Substitutions in a nanobody directed at a Bifidobacterium GntR protein

The nanobody covers a largely helical surface of the helix-turn-helix regulatory protein GntR from Bifidobacterium, where leucines lie among arginines and acidic side chains, bordered by short strands and a loop. All structures and changes in binding described here come from computation rather than experiment.

Target sequence: MKFSVSDDSDKPKYEQLKTQIRSAVYSGELTEGQALPSLRRLAAELGVSVLTVARAYDELADEGIVRNEQGRGTFVALRSGEVLRRRLLTKTRENLEEACAAAQRADISMQELEQMLAEIYADIEQQRLG

Starting nanobody sequence: EVQLVESGGGVVQPGGSLRLSCAASGSGFRIKIMYWYRQAAGIERELIATILSGGLTDYVDSVKGRFTISRDNSENTMYLQMNSLRAEDTGLYYCAALALVDGESRQYWGQGTLVTVSS

In silico complex, binder last:
């Protein structure tokens, strides 16, 4: 697998790297127990500072996605897929809470909101198939 | 705020050893990553050693096998054990840290401690 970072993105390079690693773990491209590149190697490959990679790996370890092991390197954590699913469920709830709050301010009925949800979900599913 | 204070620098003969310390102080912070830079006269600062909160380390090739970075999280202190010192290791050694303060990561620097390796 290959990682990349861009100066053109609104997101910091360490965040871009974190997102790609999470995606690779979620997709199964990186499997539990698999080693990630060393800090120095990945920094050289991406043309970024060692601190950029170190920050990404440190934060992913805090999230339970990887495990930083002294003397051995960085590895995909056991149960990282379970952690990522829980993260997605939490984000889904938070987004729905915000949507419901906005809908109530706009006097959008529950029925209207249900219709909007069905349409959005269907549109997203069509894009995935299409 | 976080203050970093280095100590342990001095004059040593080639082949000798020194141990540098870096103590972090202040309030409302958690140290995430700590690292050492060195700067010889007329040369740009060089990142030589890094240590993450869980103990994962990285070293530049010129010091690998000779220098050991470590940290004591309970004391918010980092150490650099420097063995087999050479004349080219002479320089000003800065500690630095990435610390979480009020939910935001910020970089802090020490003032530096001088290491002189001469016969």
């Amino acid at each position: 697998m290959k990682f990349s970072v861009s100066d053109d993105s609104d997101k910091p390079k360490y965040e871009q790297l974190k997102t790609q690693i999470r995606s690779a773990v979620y997709s199964g491209e990186l499997t539990e127990g698999q080693a990630l590149p060393s800090l120095r190697r990945l920094a050289a490959e991406l043309g970024v500072s060692v601190l950029t990679v170190a920050r990404a790996y440190d934060e992913l370890a805090d999230e339970g996605i990887v495990r930083n092991e002294q003397g051995r390197g960085t590895f995909v954590a056991l149960r990282s897929g379970e952690v990522l699913r829980r993260r997605l469920l939490t984000k889904t709830r938070e987004n729905l809470e915000e949507a419901c709050a906005a809908a109530q301010r706009a006097d959008i009925s529950m029925q209207e909101l249900e219709q909007m949800l069905a349409e959005i979900y269907a549109d997203i599913e069509q894009q995935r198939l299409g | 705020e976080v203050q970093l204070v280095e100590s342990g620098g001095g004059v040593v003969q080639p082949g000798g050893s020194l141990r540098l310390s870096c103590a972090a102080s202040g309030s409302g912070f958690r140290i995430k990553i700590m690292y050492w830079y060195r700067q010889a006269a007329g040369i740009e600062r060089e990142l030589i050693a890094t240590i993450l909160s869980g103990g994962l380390t990285d070293y530049v090739d010129s010091v690998k096998g000779r220098f050991t970075i470590s940290r004591d999280n309970s004391e918010n202190t980092m150490y650099l054990q420097m063995n087999s010192l050479r004349a080219e290791d002479t320089g000003l050694y800065y500690c630095a840290a990435l610390a979480l303060v009020d939910g935001e990561s910020r970089q802090y620097w020490g003032q530096g401690t001088l290491v002189t390796v001469s016969s």

Residues are numbered sequentially along each chain, without an antibody numbering scheme, and both chains have an Asp58. Each design is made from the best sequence so far, called the template.

The first design carries Q107E in CDR3, where the binder's Gln107 only grazes target Leu51. Grafting it onto the starting sequence is predicted to improve the grip on the target, and it is carried forward. Glu107 is just as marginal a contact, so its own interactions do not explain the gain. Elsewhere, binder Leu47 replaces Ile33 against target Leu51, and binder Ser53 adds a backbone hydrogen bond to target Asp58.

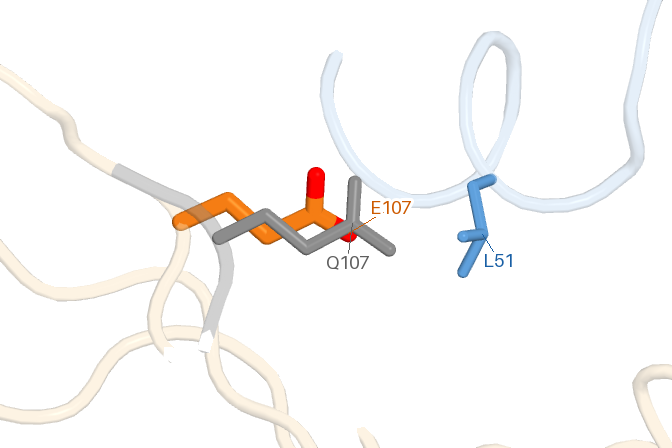
Q107E beside target Leu51, with the old side chain in gray, the new one in orange and the target in blue. Dashes in these pictures mark polar contacts in a single prediction; some don't hold up in repeat predictions, and the text doesn't count them.

S53L alters the CDR2 serine that hydrogen-bonds to target Asp58 through its side chain and backbone. In silico, it should lower affinity, and the template keeps serine. Leu53 makes neither bond and scarcely reaches the aspartate. A small hydroxyl probably suits this carboxylate better than a bulky hydrocarbon does.

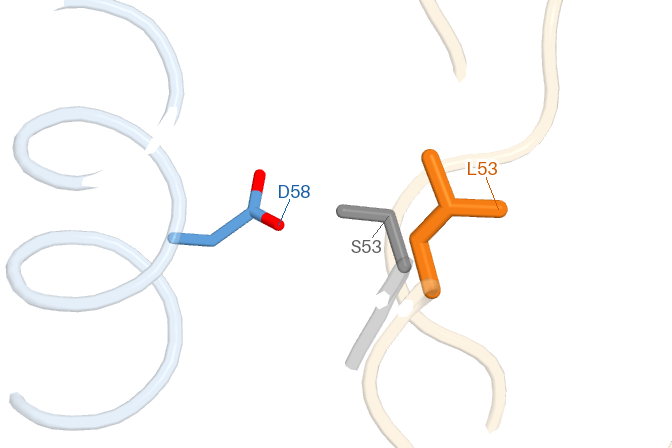
S53L with target Asp58.

K32N replaces the CDR1 lysine that forms salt bridges with target Asp58 and Asp62. When it is introduced into the template, predicted binding declines, and the design is set aside. Asn32 retains only a glancing contact with target Asp58, presumably because a short, neutral amide lacks the reach and charge to engage this acidic patch.

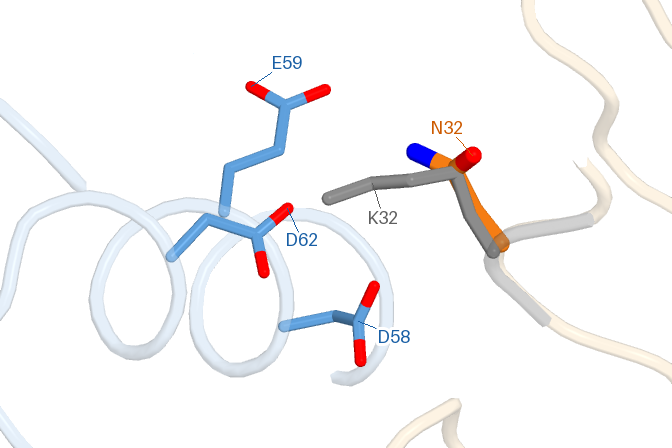
K32N with target Asp58, Glu59 and Asp62.

S105D changes a CDR3 serine lying at the fringe of target Arg55 and Glu59. The substitution is essentially binding-neutral in the model and is not adopted. Asp105 rests against Arg55 and forms a salt bridge with it, but also approaches the like-charged Glu59. Binder Lys32 meanwhile leaves target Asp58 and Asp62 to pair with Glu59. These gains and losses may roughly cancel.

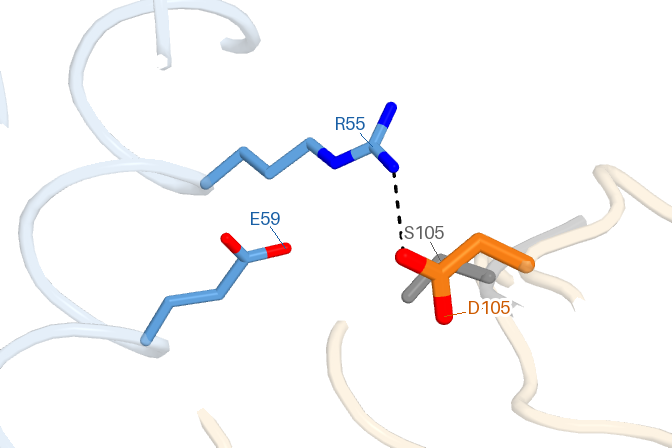
S105D with target Arg55 and Glu59.

K32R returns to the binder lysine that bridges target Asp58 and Asp62. Grafted onto the template, it tightens the modelled grip and is retained alongside Q107E. Arg32 preserves the salt bridges, hydrogen-bonds to the backbone of target Asp58 and lies against Glu59. Its broad guanidinium group probably engages more of the acidic patch while keeping the positive charge.

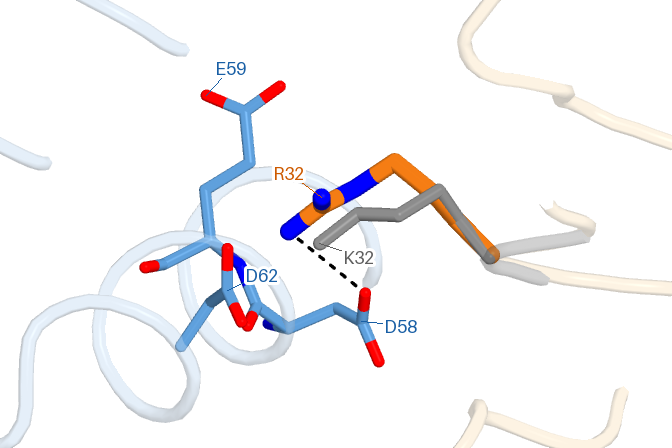
K32R with target Asp58, Glu59 and Asp62.

S105D is now made in the Arg32 template, where binder Ser105 still skirts target Arg55 and Glu59. In silico, it should lower affinity sharply, so serine stays. Asp105 again pairs with Arg55 close to Glu59, but binder Arg32 loses its hydrogen bond to the backbone of target Asp58, and binder Ile33 loses its packing on that residue. Unlike lysine, the arginine gains no salt bridge to Glu59, which may leave the repulsion uncompensated. The same substitution can thus fare differently as the template changes.

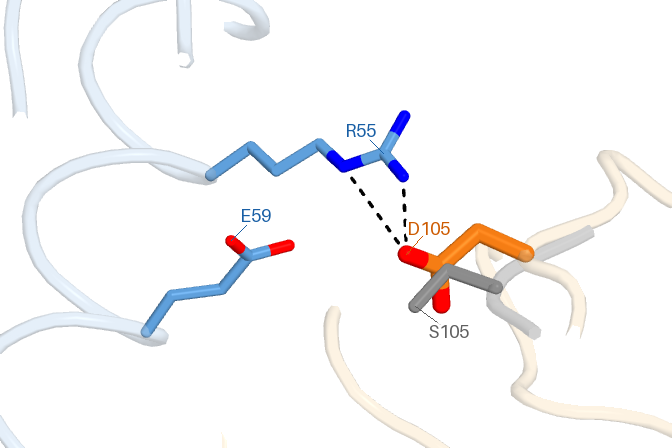
S105D beside target Arg55 and Glu59.

L56G removes the CDR2 side chain that nestles against target Leu39, Asn68 and Gly73. When it is introduced, computed binding declines steeply, and the template is unchanged. Gly56 merely brushes target Asn68, Glu69 and Gln70. Other binder residues pick up packing, including Leu52 on target Asn68, but apparently cannot replace the nonpolar surface that the leucine buries.

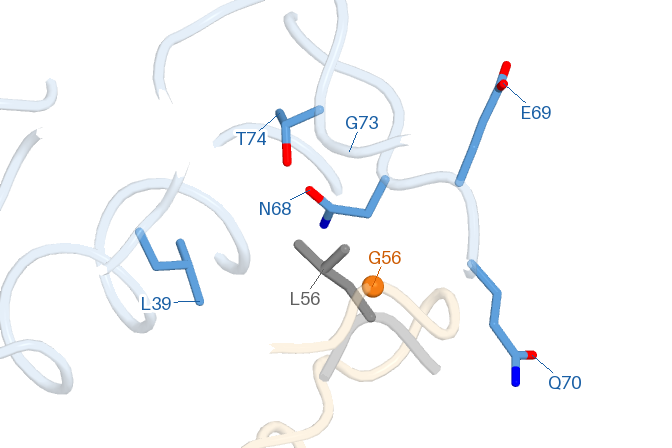
L56G with target Leu39, Asn68, Glu69, Gln70, Gly73 and Thr74.

R32A truncates the binder arginine that engages target Asp58, Glu59 and Asp62. This is a large predicted loss for binding, and arginine is kept. Ala32 has only a faint contact with target Asp58 and forms no salt bridge. Together with K32N, the result suggests that this position needs a long, positively charged side chain.

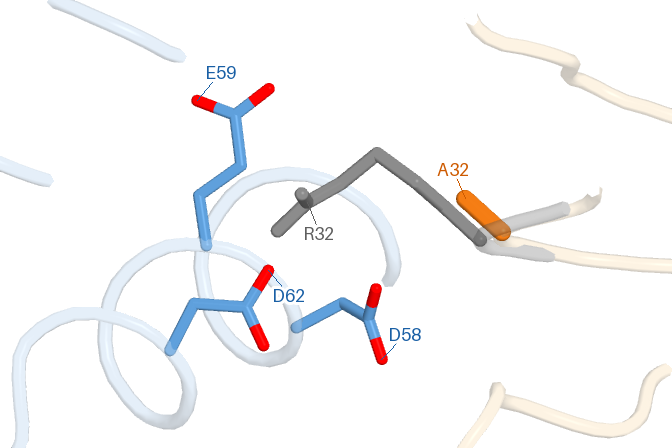
R32A with target Asp58, Glu59 and Asp62.

L56N puts a polar residue of similar size in place of the binder leucine touching target Leu39, Asn68 and Gly73. Grafting it onto the template is expected to loosen the grip greatly, and it is dropped. Asn56 hydrogen-bonds to target Thr74 but gives up the leucine's packing. Hydrogen bonds from binder Arg32 to target Asp58 and from binder Tyr59 to target Arg40 also disappear. The new polar contact seems a poor exchange for hydrophobic burial.

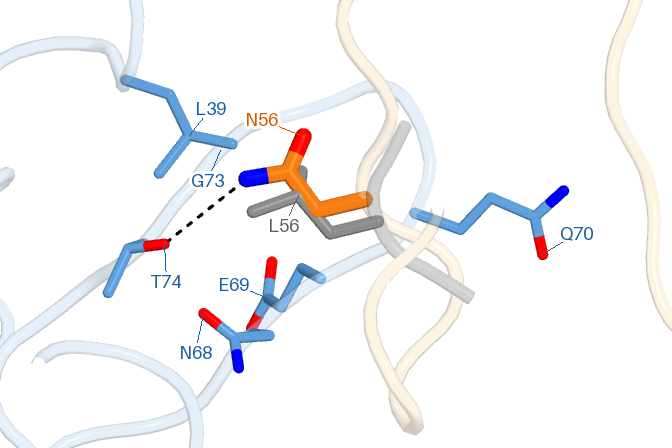
L56N with target Leu39, Asn68, Glu69, Gln70, Gly73 and Thr74.

Y35L exchanges the CDR1 tyrosine that rests on target Leu51. In silico, it should raise affinity, and it joins Q107E and K32R in the template. Leu35 keeps the contact, binder Ile33 returns to Leu51, and framework Leu47 shifts from Leu51 to target Val50. Binder Asp58 also takes over from Leu56 against target Leu39. The smaller aliphatic side chain may let the nonpolar surfaces fit together more closely.

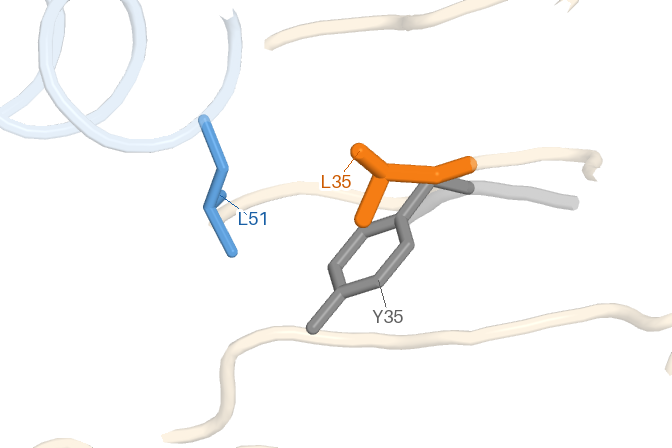
Y35L with target Leu51.

G55Y adds an aromatic ring at a CDR2 glycine that lies just within reach of target Gln70. With it in the template, modelled binding falls markedly, so glycine is retained. Tyr55 lies along target Asn68, Glu69 and Gln70 and hydrogen-bonds to the Asn68 backbone. However, binder Arg30 loses a salt bridge to target Asp62, Arg32 its packing on target Glu59, and Ser53 its backbone bond to target Asp58. Accommodating the ring probably disturbs the hold on the acidic patch.

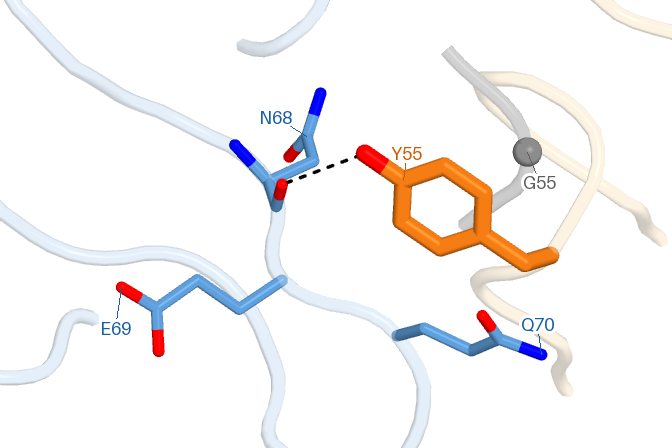
G55Y with target Asn68, Glu69 and Gln70.

L56N is repeated in the Leu35 template, where binder Leu56 contacts target Asn68 and Gly73. It is again a large computed loss for binding and is not kept. This time Asn56 preserves those contacts while adding the hydrogen bond to target Thr74, so the contacts alone do not explain the result. The cost of removing water from a partly buried amide is one possibility.

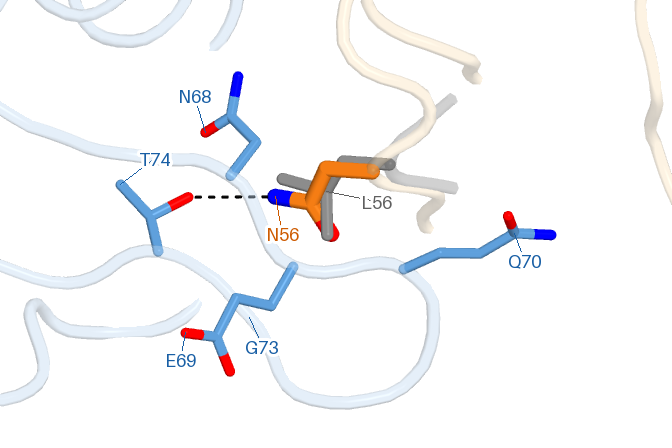
L56N with target Asn68, Glu69, Gln70, Gly73 and Thr74.

D58L changes the binder's own Asp58, in CDR2, which sits against target Leu39 and Arg40 and forms a salt bridge with the latter. Grafting it onto the template is predicted to weaken the grip severely, and aspartate stays. The modelled complex is too uncertain for new contacts to be assigned. Depriving Arg40 of its charge partner is a plausible but unconfirmed cause.

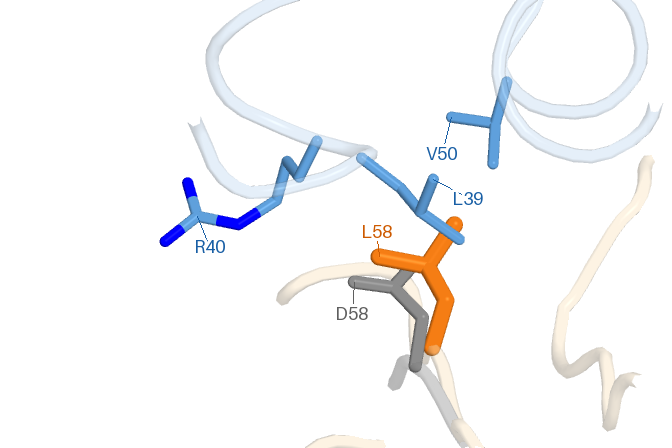
Binder D58L with target Leu39, Arg40 and Val50.

I33L moves a methyl branch in the CDR1 residue that fits against target Leu51, Ala54, Arg55 and Asp58. In silico, it should reduce affinity, and the template keeps isoleucine. Leu33 holds the other contacts but loses target Leu51, as does binder Glu107. Since the isomers are similarly hydrophobic, side-chain shape probably matters on this helix face.

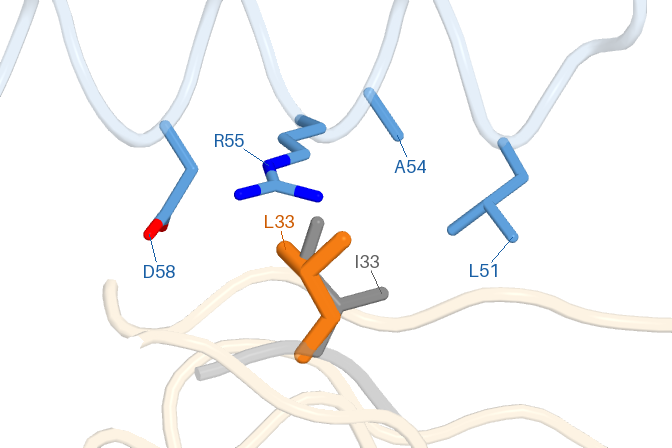
I33L with target Leu51, Ala54, Arg55 and Asp58.

S105F places a large ring at the binder serine bordering target Arg55 and Glu59. When it is introduced, predicted binding drops substantially, and the design is discarded. Phe105 leans on both residues, but the contacts of binder Arg30, Arg32 and Ser53 that are lost with G55Y are lost here too. As with aspartate at this position, closer local contact accompanies changes at the acidic patch, which here seem to outweigh it.

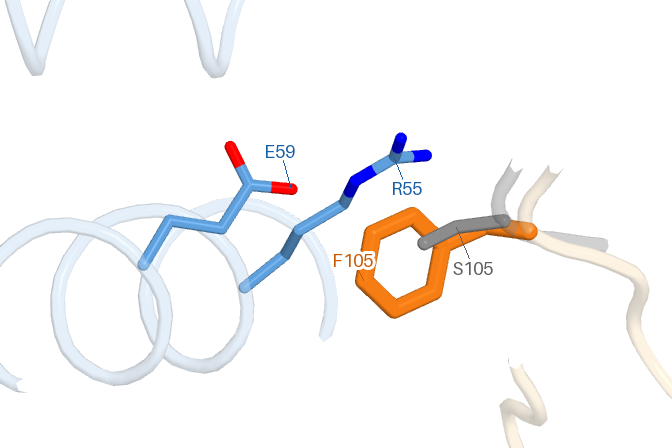
S105F with target Arg55 and Glu59.

D58Y replaces the binder aspartate that touches target Leu39 and pairs with Arg40. It is a loss for binding in the model and is not adopted. Tyr58 lies against target Arg40 and Val50 without a salt bridge, and binder Arg30 loses its link to target Asp62. Binder Asp61 now pairs with Arg40, which may explain why the penalty is smaller than with leucine.

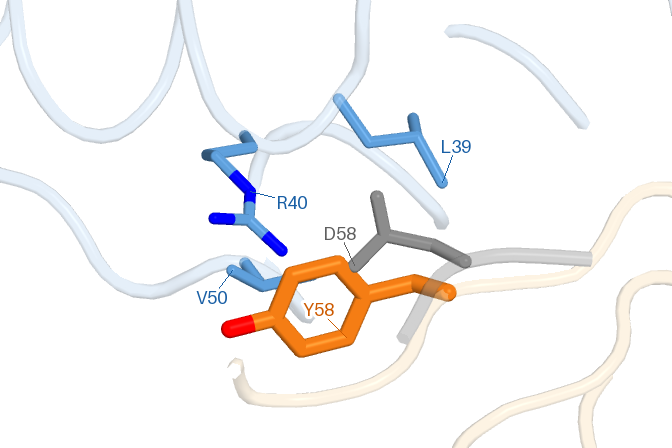
Binder D58Y with target Leu39, Arg40 and Val50.

E107I changes the CDR3 glutamate, which in this template rests against target Leu51. Grafting it in leaves the predicted grip about the same, and glutamate is retained. Ile107 only skims Leu51 despite being hydrophobic, and the result suggests that a negative charge here is not essential in this template.

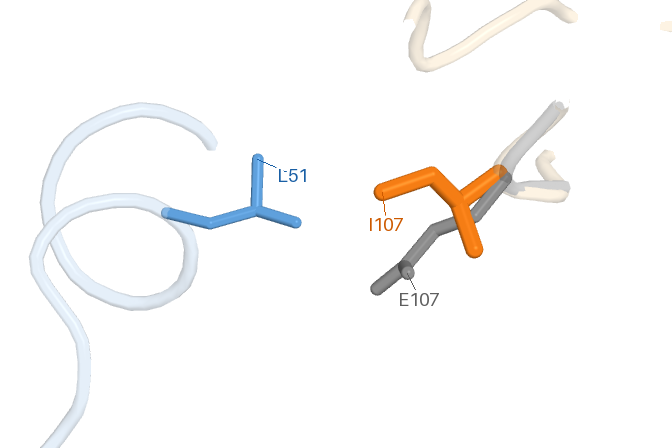
E107I with target Leu51.

The best design overall is Q107E+K32R+Y35L. It is predicted to bind far better than the starting nanobody, and its interface is modelled with confidence.

Final nanobody sequence: EVQLVESGGGVVQPGGSLRLSCAASGSGFRIRIMLWYRQAAGIERELIATILSGGLTDYVDSVKGRFTISRDNSENTMYLQMNSLRAEDTGLYYCAALALVDGESREYWGQGTLVTVSS

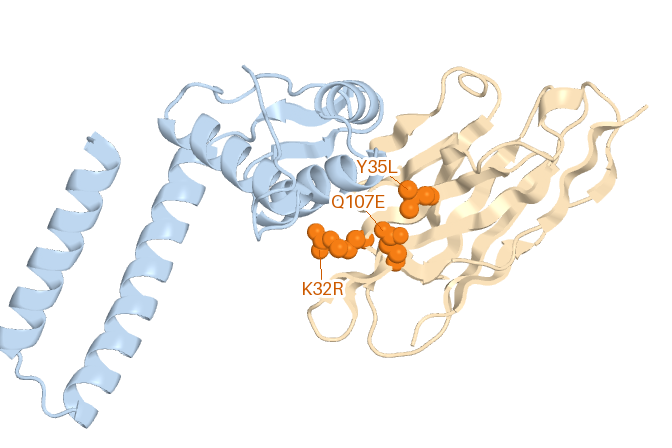
The whole final complex, with the target in pale blue, the binder in pale orange and the side chains of Q107E+K32R+Y35L as orange spheres.

The predictions favor a binder that combines matched charges with closely fitted aliphatic side chains. The target's acidic patch of Asp58, Glu59 and Asp62 is best served by a long cation at binder position 32, arginine ahead of lysine, supported by Arg30 and the small hydrogen-bond donor Ser53. Target Arg40 favors aspartate at binder position 58, beside the backbone hydrogen bond from Tyr59. The helix face around target Val50, Leu51, Ala54 and Arg55 favors isoleucine at binder position 33 and leucine at 35, with Leu47, Leu52 and Leu98 completing the packing. The strands at target Asn68 and Gly73 favor leucine at binder position 56.

The predictions argue against short, neutral residues at binder position 32, leucine at 33 or 53, removal of the charge at 58, and glycine or a polar amide at 56. Binder position 107 accepts either glutamate or isoleucine, whereas Gly55 and Ser105 are best left small and uncharged. The larger residues tried at these peripheral sites gain local contacts but unsettle those at the acidic patch, with no benefit to predicted binding and usually a large cost.